A glutamate on a helix of RelE, the toxin of a bacterial addiction module, stands out at this site, placing a negative charge between a largely hydrophobic helical surface and a strand with exposed backbone.

Target sequence: MTQPLIVRAEAEADLAASKLWYDEQHEGLGARFVEEVDATFRRIEANPMAFSFVRGKLRRALVQRFPFGVFYVLTEPHIVVAAVLHAARDPRLWGKRQGAAR

Starting nanobody: QVQLVESGGGLVQPGGSLRLSCAASGITSPSYNIGWYRQAPGKQRELVARSTSRILKNYADSVKGRFTISRDNDKSTVYLQMNSLKPEDTAVYYCNIEVLYDDNDDVEESWGQGTQVTVSS

This is the structural model for those sequences.
Amino acid sequence: MTQPLIVRAEAEADLAASKLWYDEQHEGLGARFVEEVDATFRRIEANPMAFSFVRGKLRRALVQRFPFGVFYVLTEPHIVVAAVLHAARDPRLWGKRQGAAR
Amino acid sequence: QVQLVESGGGLVQPGGSLRLSCAASGITSPSYNIGWYRQAPGKQRELVARSTSRILKNYADSVKGRFTISRDNDKSTVYLQMNSLKPEDTAVYYCNIEVLYDDNDDVEESWGQGTQVTVSS
């Protein structure tokens, strides 16, 4: 039914670092952040083409309640999450994260 | 080629616990999904637990709160901790891995041969 979603190691590291940072700000806040990222992954899986391109083939889905975006590319038949980063970042900084997007 | 070997199944009484292990060999990428599926007699194989990251996990409603999927990347091993087991958990449990190769975003899917879990008094 849904395209398989896979997270690149760099995006995994982004998620872990952000979760830790939020936990340091307030106990339990990292878990809330992870819940919203998970919900964003499910929205992408439900309609992978719903979210706008931000650079090249890289698309961005905004994480609710947090100033983060999930950055992904579509590679048939997969959804590849390339980054989980602050939404206001310069798209040029994501060039290396687009990697094998073709 | 990724190869998977499940272990840790067995016979257990209702309310008991088991920890399934899935030893993987041939993983050459740090980017992979892990999953556990099960198939009871006369039923279709169903998702039990899937991890899209070490932090983000998805569970079948029937096992939420009782089962936990995890991984040990140093040992290339995937686990399913099963607590508060019920007779309806009786099935053959299969390990699944999807490996993403960063160079070309190719994905290799692999399945284990299965391990039997039986929950009976």

All structures and outcomes here reflect a model's prediction of the interface, and none comes from an experiment. Numbering runs sequentially along each chain, without an antibody scheme.

At the start, the binder's CDR2 meets that glutamate, target Glu12, and the helices, while CDR1 and CDR3 lie along target Leu5 to Ala9. Each variant is compared with its parent, the best design so far.

## Variant 1: R50K/S53Y

In CDR2, Arg50 grazes target Pro4, Leu5 and Glu45, and Ser53 hydrogen-bonds to target Glu12. The pair of substitutions is computed to be unfavorable and is dropped. The model cannot place this variant reliably, so no contacts explain the result.

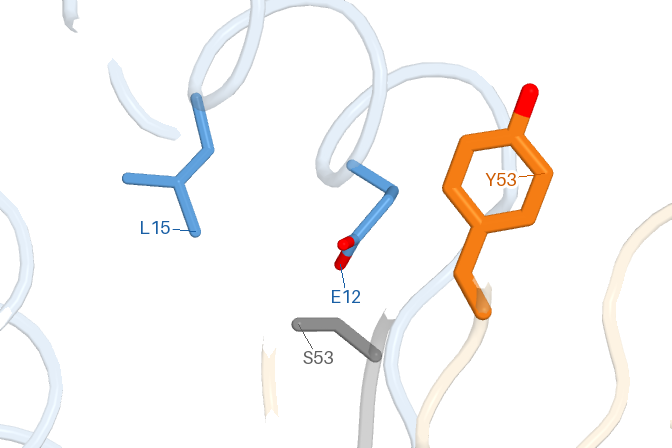
S53Y beside target Glu12 and Leu15, with the old side chain gray, the new one orange and target residues blue. Throughout, dashed lines are the polar contacts of just the one model drawn; the text goes by what most predictions agree on, which may be fewer bonds.

## Variant 2: L56I/D102E

Binder Leu56 rests on target Leu15, Val34, Asp38 and Phe41, while Asp102 in CDR3 skims target Arg8 and Ala100. This variant is more likely to bind, by the model, and becomes the parent. Ile56 keeps the same partners, Glu102 lies against target Arg8 and hydrogen-bonds to the Ala9 backbone, and binder Asn58 gains a hydrogen bond to target Asp38. Glutamate's extra reach may help, though neither substitution is isolated.

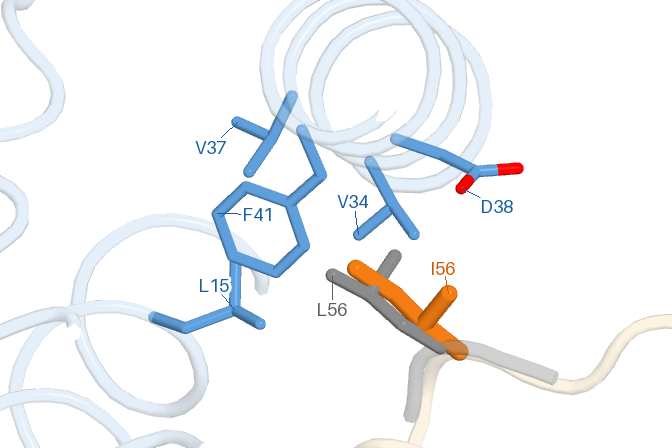
L56I among target Leu15, Val34, Asp38 and Phe41.

## Variant 3: T52I/D106E/V107I

Binder Thr52 brushes target Leu5, Val7 and Phe41. In CDR3, Asp106 has no lasting partner and Val107 sits on target Ile6 and His78. A stronger binder is expected, and all three substitutions carry forward. Their partners are unchanged, but binder Ser53 and Arg54 settle against target Glu12 as some packing elsewhere is lost. The larger isoleucines may fill their sites better.

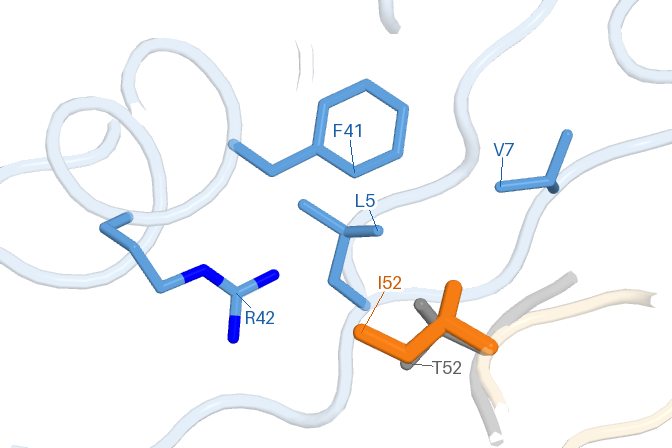
T52I near target Leu5, Val7 and Phe41.

## Variant 4: S53T/N104T

Binder Ser53 lies against target Glu12, and Asn104 in CDR3 makes no consistent contact. Predicted binding is about the same, so the parent stays. Thr53 adds target Val7 and Thr104 grazes target Ala100, but gains and losses in neighboring CDR2 packing may cancel any benefit.

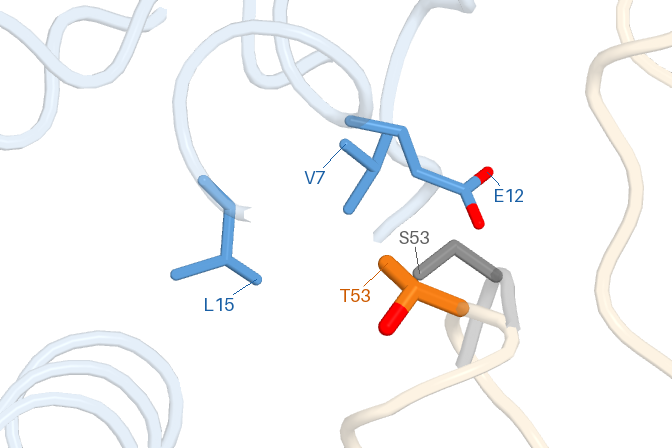
S53T with target Val7, Glu12 and Leu15.

## Variant 5: S31V/N33T

In CDR1, Ser31 and Asn33 hydrogen-bond to the target backbone at Ala9 and Leu5, respectively. By the model, the variant is less likely to bind, and it is set aside. Thr33 keeps its bond, while Val31 trades its own for packing on target Arg8 and Ala9. A branched side chain may fit poorly at position 31, so near the target backbone.

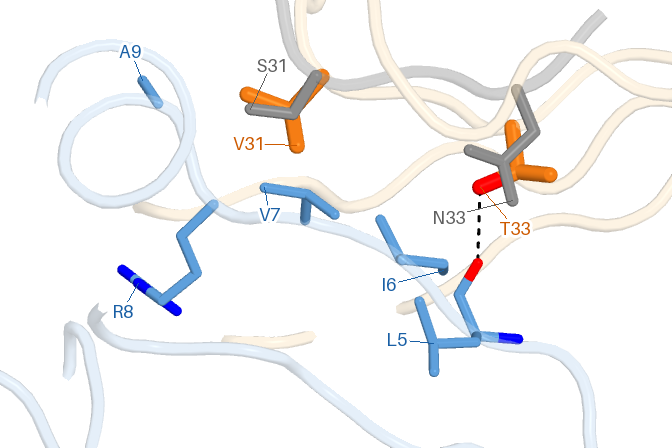
S31V/N33T along target Leu5 to Ala9.

## Variant 6: N58Y/E102V

Binder Asn58 hydrogen-bonds to target Asp38, and binder Glu102 engages target Arg8 and the Ala9 backbone. The change is computed to be strongly unfavorable. Tyr58 leans on target Arg42 instead, and Val102 hardly reaches target Arg8. Losing the hydrogen bonds is a likely cause, though their shares cannot be separated.

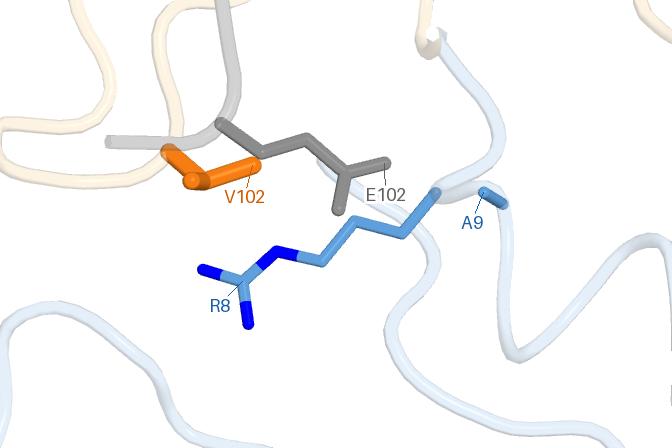
E102V beside target Arg8 and Ala9.

## Variant 7: I52T/R54A/I55L/E102D

Binder Ile52 skims target Leu5, Val7 and Phe41. Its neighbor Arg54 forms a salt bridge with target Glu12, while Ile55 covers target Glu12, Leu15, Ala16 and Val34. In CDR3, Glu102 holds target Arg8 and Ala9. The result is expected to be a weaker binder. Thr52 and Leu55 occupy similar sites, but Ala54 retains only a backbone hydrogen bond and Asp102 loses target Ala9, which again suggests that reach matters at 102.

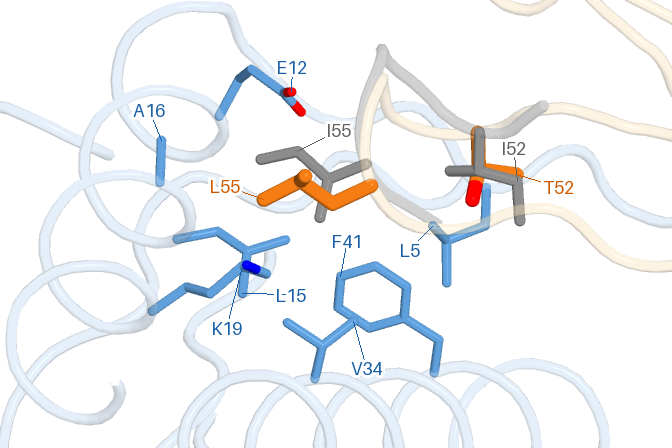
I52T/I55L with target Leu5, Glu12, Leu15, Lys19 and Phe41.

## Variant 8: N33T/R50Y/I55V/K57I

Binder Asn33 bonds to the target's Leu5 backbone, Arg50 pairs with target Glu45, Ile55 covers the helices and Lys57 brushes target Asp38. The model makes this variant far less likely to bind. The backbone bond and salt bridge disappear, Val55 loses target Glu12 and Ala16, and Ile57 finds no partner. Binder Asn58 also releases target Asp38, so the combined polar losses are plausibly responsible.

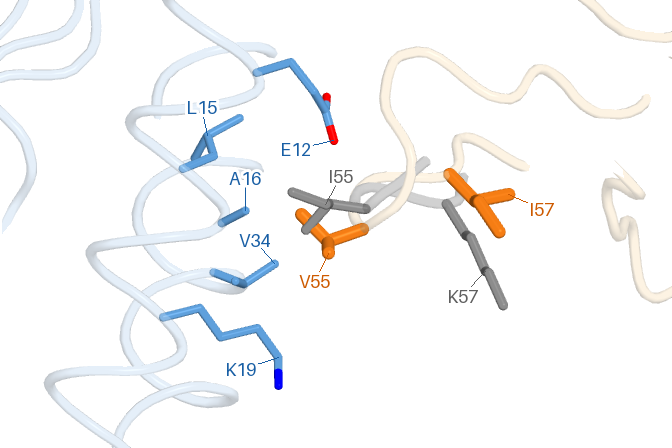
I55V/K57I with target Glu12, Leu15, Ala16, Lys19 and Val34.

## Variant 9: I55F/L100I

Binder Ile55 sits on the helices, and Leu100 in CDR3 on target Ile6 and Arg8. Together these substitutions are computed to be unfavorable. Phe55 exchanges target Glu12 for Lys19, and Ile100 exchanges target Arg8 for Val80. Nearby CDR2 contacts with target Glu12 and Asp38 are lost, perhaps because the ring displaces the loop.

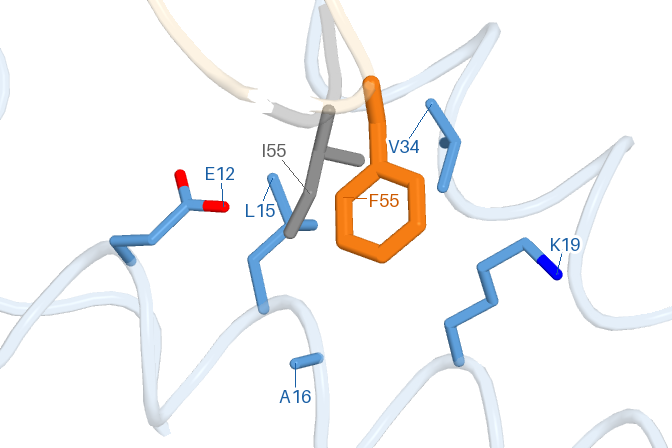
I55F among target Leu15, Ala16, Lys19 and Val34.

## Variant 10: R54N/I55H

Binder Arg54 and Ile55 both touch target Glu12, the first through a salt bridge, the second as part of its helical patch. Expected binding is essentially unchanged, and the parent remains. Asn54 hydrogen-bonds to Glu12, and His55 lies on target Leu15, Ala16, Lys19 and Val34. A neutral donor can apparently stand in for the charge.

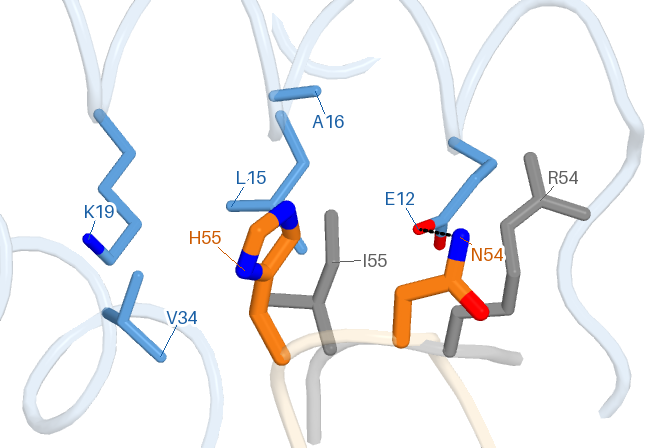
R54N/I55H near target Glu12, Leu15, Ala16 and Lys19.

## Variant 11: I55V/E98W

Binder Ile55 spans target Glu12, Leu15, Ala16 and Val34, while Glu98 in CDR3 meets target Pro4. The change is computed to be neutral and is not kept. Trp98 extends to target Ile6 and His78, possibly offsetting the smaller Val55, which gains target Lys19 but leaves Glu12 and Ala16.

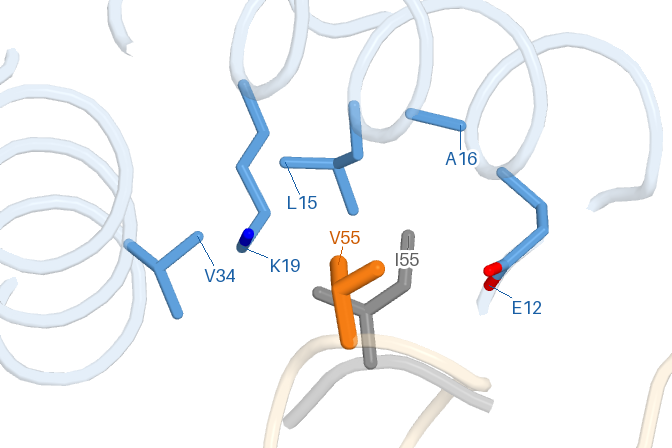
I55V beside target Leu15, Ala16, Lys19 and Val34.

## Variant 12: S31T/R54S/I55R/D105E

Binder Ser31 bonds to the target's Ala9 backbone and Ile55 covers the helices, while Arg54 and Asp105 form salt bridges with target Glu12 and Arg8. A much weaker binder is expected. Thr31 loses its bond and Glu105 disengages, though Ser54 hydrogen-bonds to Glu12. Arg55 pairs with Glu12 but abandons target Leu15 and Val34, suggesting that charge poorly replaces hydrophobic cover here.

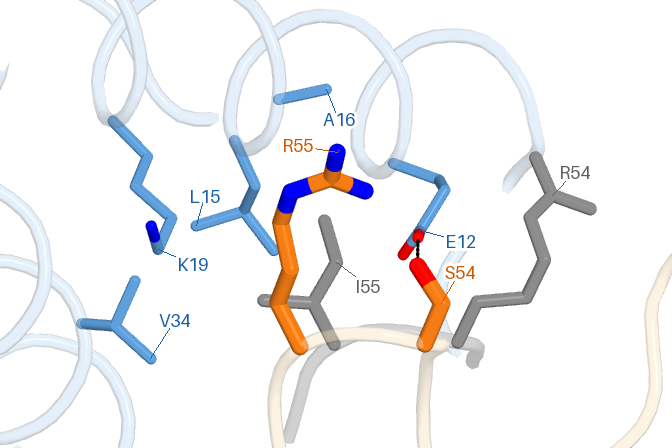
R54S/I55R with target Glu12, Leu15, Ala16 and Val34.

## Variant 13: S31A/S53T/E98H/D105G

Binder Ser31 bonds to target Ala9, Ser53 touches target Glu12, Glu98 meets target Pro4, and Asp105 pairs with target Arg8. This set is computed to be favorable and becomes the parent. Ala31 rests on target Arg8, Thr53 adds target Val7, and His98 adds target Ile6. Gly105 only grazes target Ala100, and binder Arg54 loses its salt bridge too, so added packing seems to outweigh both charge pairs.

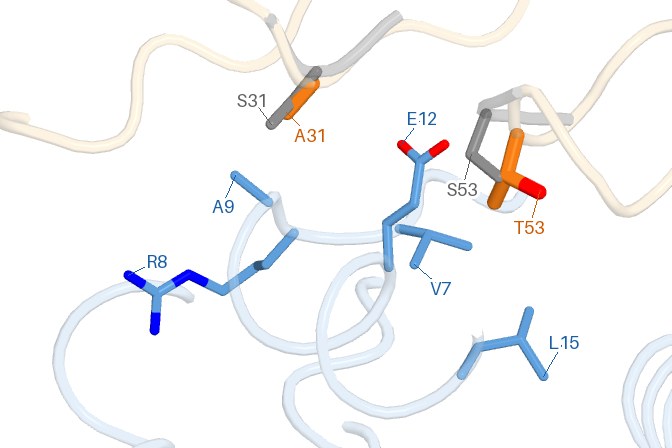
S31A/S53T near target Val7, Arg8, Ala9 and Glu12.

## Variant 14: N33T/I55L

Binder Asn33 bonds to the target's Leu5 backbone, and Ile55 now covers target Leu15, Ala16, Lys19 and Val34. Binding is more likely, by the model, and both substitutions are kept. Thr33 preserves the bond and Leu55 gives up Val34, so the contacts do not explain the gain. Both appeared earlier in unfavorable variants, where their companions or the different parent may have mattered.

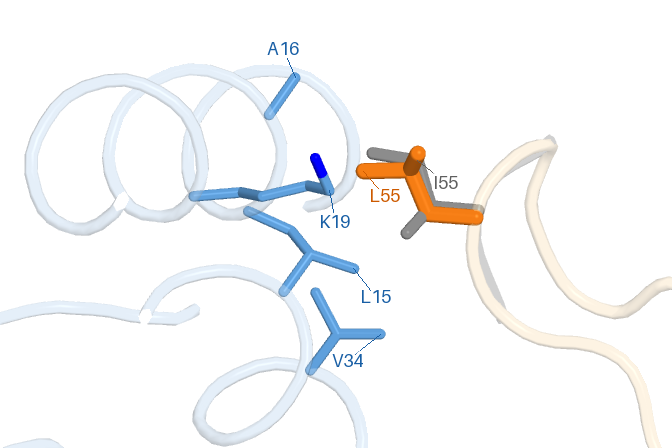
I55L among target Leu15, Ala16, Lys19 and Val34.

## Variant 15: E102W/N104A

Binder Glu102 engages target Arg8 and the Ala9 backbone, while Asn104 brushes the target's Arg102. The variant is expected to be a weaker binder. Ala104 has no partner, and Trp102 keeps the packing without the hydrogen bond, consistent with that bond being useful.

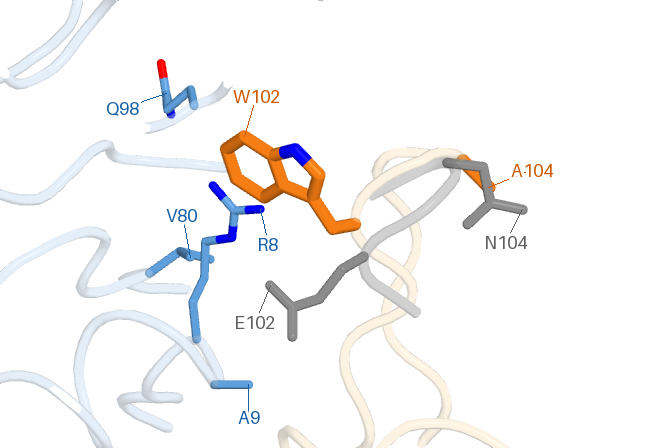
E102W/N104A with target Arg8, Ala9, Val80 and Gln98.

## Variant 16: Y32G/L55I/I56G/L100I

Binder Tyr32 skims target Ile6, Leu55 and Ile56 cover the helices, and Leu100 rests on target Arg8. The computed effect is strongly unfavorable. Ile55 and Ile100 still pack, but Gly32 makes no contact, Gly56 scarcely reaches target Asp38, and binder Asn58 loses its hydrogen bond. Emptying the hydrophobic site at 56 probably costs much, and the glycines may loosen both loops.

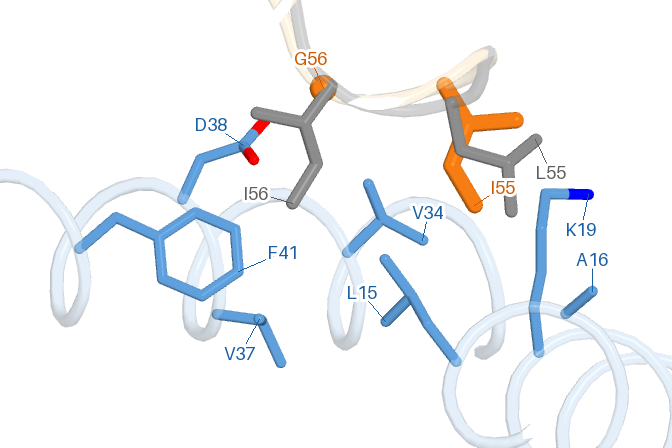
L55I/I56G near target Leu15, Val34, Asp38 and Phe41.

## Variant 17: Y32L/T53K/H98L/D103M

Binder Tyr32 grazes target Ile6, and Thr53 sits on target Val7 and Glu12. In CDR3, His98 meets target Pro4 and Ile6, while Asp103 is unengaged. This combination is far less likely to bind, by the model. Leu32 and Met103 add nothing, and Leu98 gains target His78. Lys53 leaves Val7, binder Arg54 loses its backbone bond to Glu12, and binder Lys64 nears the like-charged target Arg42. The long lysine at 53 may unseat CDR2.

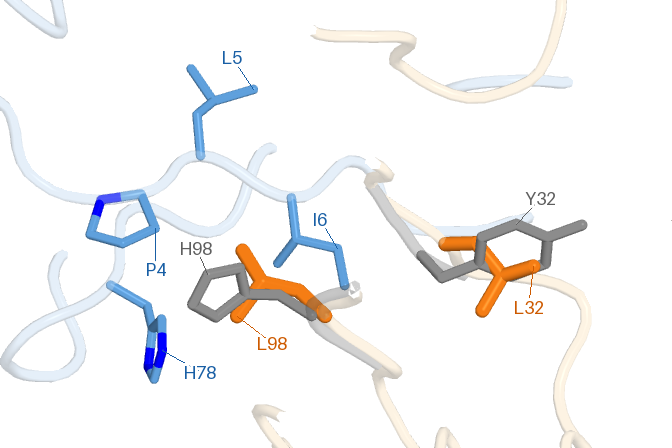
Y32L/H98L with target Pro4, Leu5, Ile6 and His78.

## Variant 18: I56V/H98N

Binder Ile56 contacts target Leu15, Val34, Asp38 and Phe41, while His98 lies on target Pro4 and Ile6. Weaker binding is expected, so the parent stands. Asn98 keeps its partners and adds a hydrogen bond to target His78, but Val56 loses Leu15 and Val34, which suggests that valine is too short here.

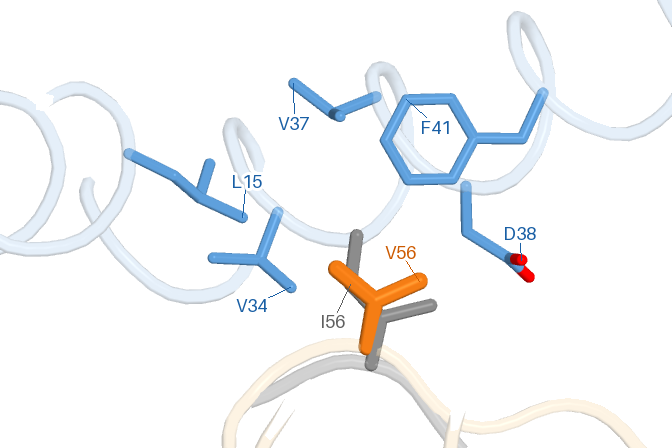
I56V among target Leu15, Val34, Asp38 and Phe41.

## The resulting design

Variant 14 is the best overall and is expected to be a much stronger binder than the start. It carries S31A/N33T/T52I/S53T/I55L/L56I/E98H/D102E/D105G/D106E/V107I.

Final sequence: QVQLVESGGGLVQPGGSLRLSCAASGITSPAYTIGWYRQAPGKQRELVARSITRLIKNYADSVKGRFTISRDNDKSTVYLQMNSLKPEDTAVYYCNIHVLYEDNGEIEESWGQGTQVTVSS

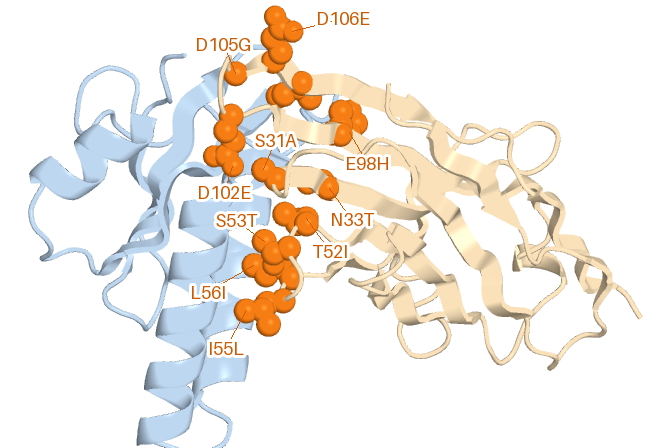
The final complex, with the target pale blue, the binder pale orange and side chains that differ from the start as orange spheres.

Because substitutions always come in groups, the preferences at single positions are inferences. On the helices, the predictions favor medium-sized aliphatic side chains: binder Leu55 over target Leu15, Ala16 and Lys19, and binder Ile56 reaching target Leu15, Val34 and Phe41. Along the strand they favor small residues at binder positions 31 and 53, with packing from His98, Leu100 and Ile107 in CDR3.

The favored polar links join binder Thr33 and Glu102 to the target backbone at Leu5 and Ala9, binder Asn58 to target Asp38, binder Arg50 to target Glu45, and the backbone of binder Arg54 to target Glu12. Salt bridges from binder positions 54 and 105 appear dispensable. In the binder, the predictions argue against branching at 31, long or bulky residues at 53, arginine or phenylalanine at 55, shrinking 56, tyrosine at 50 or 58, and replacements at 102 that give up the hydrogen bond to the target backbone.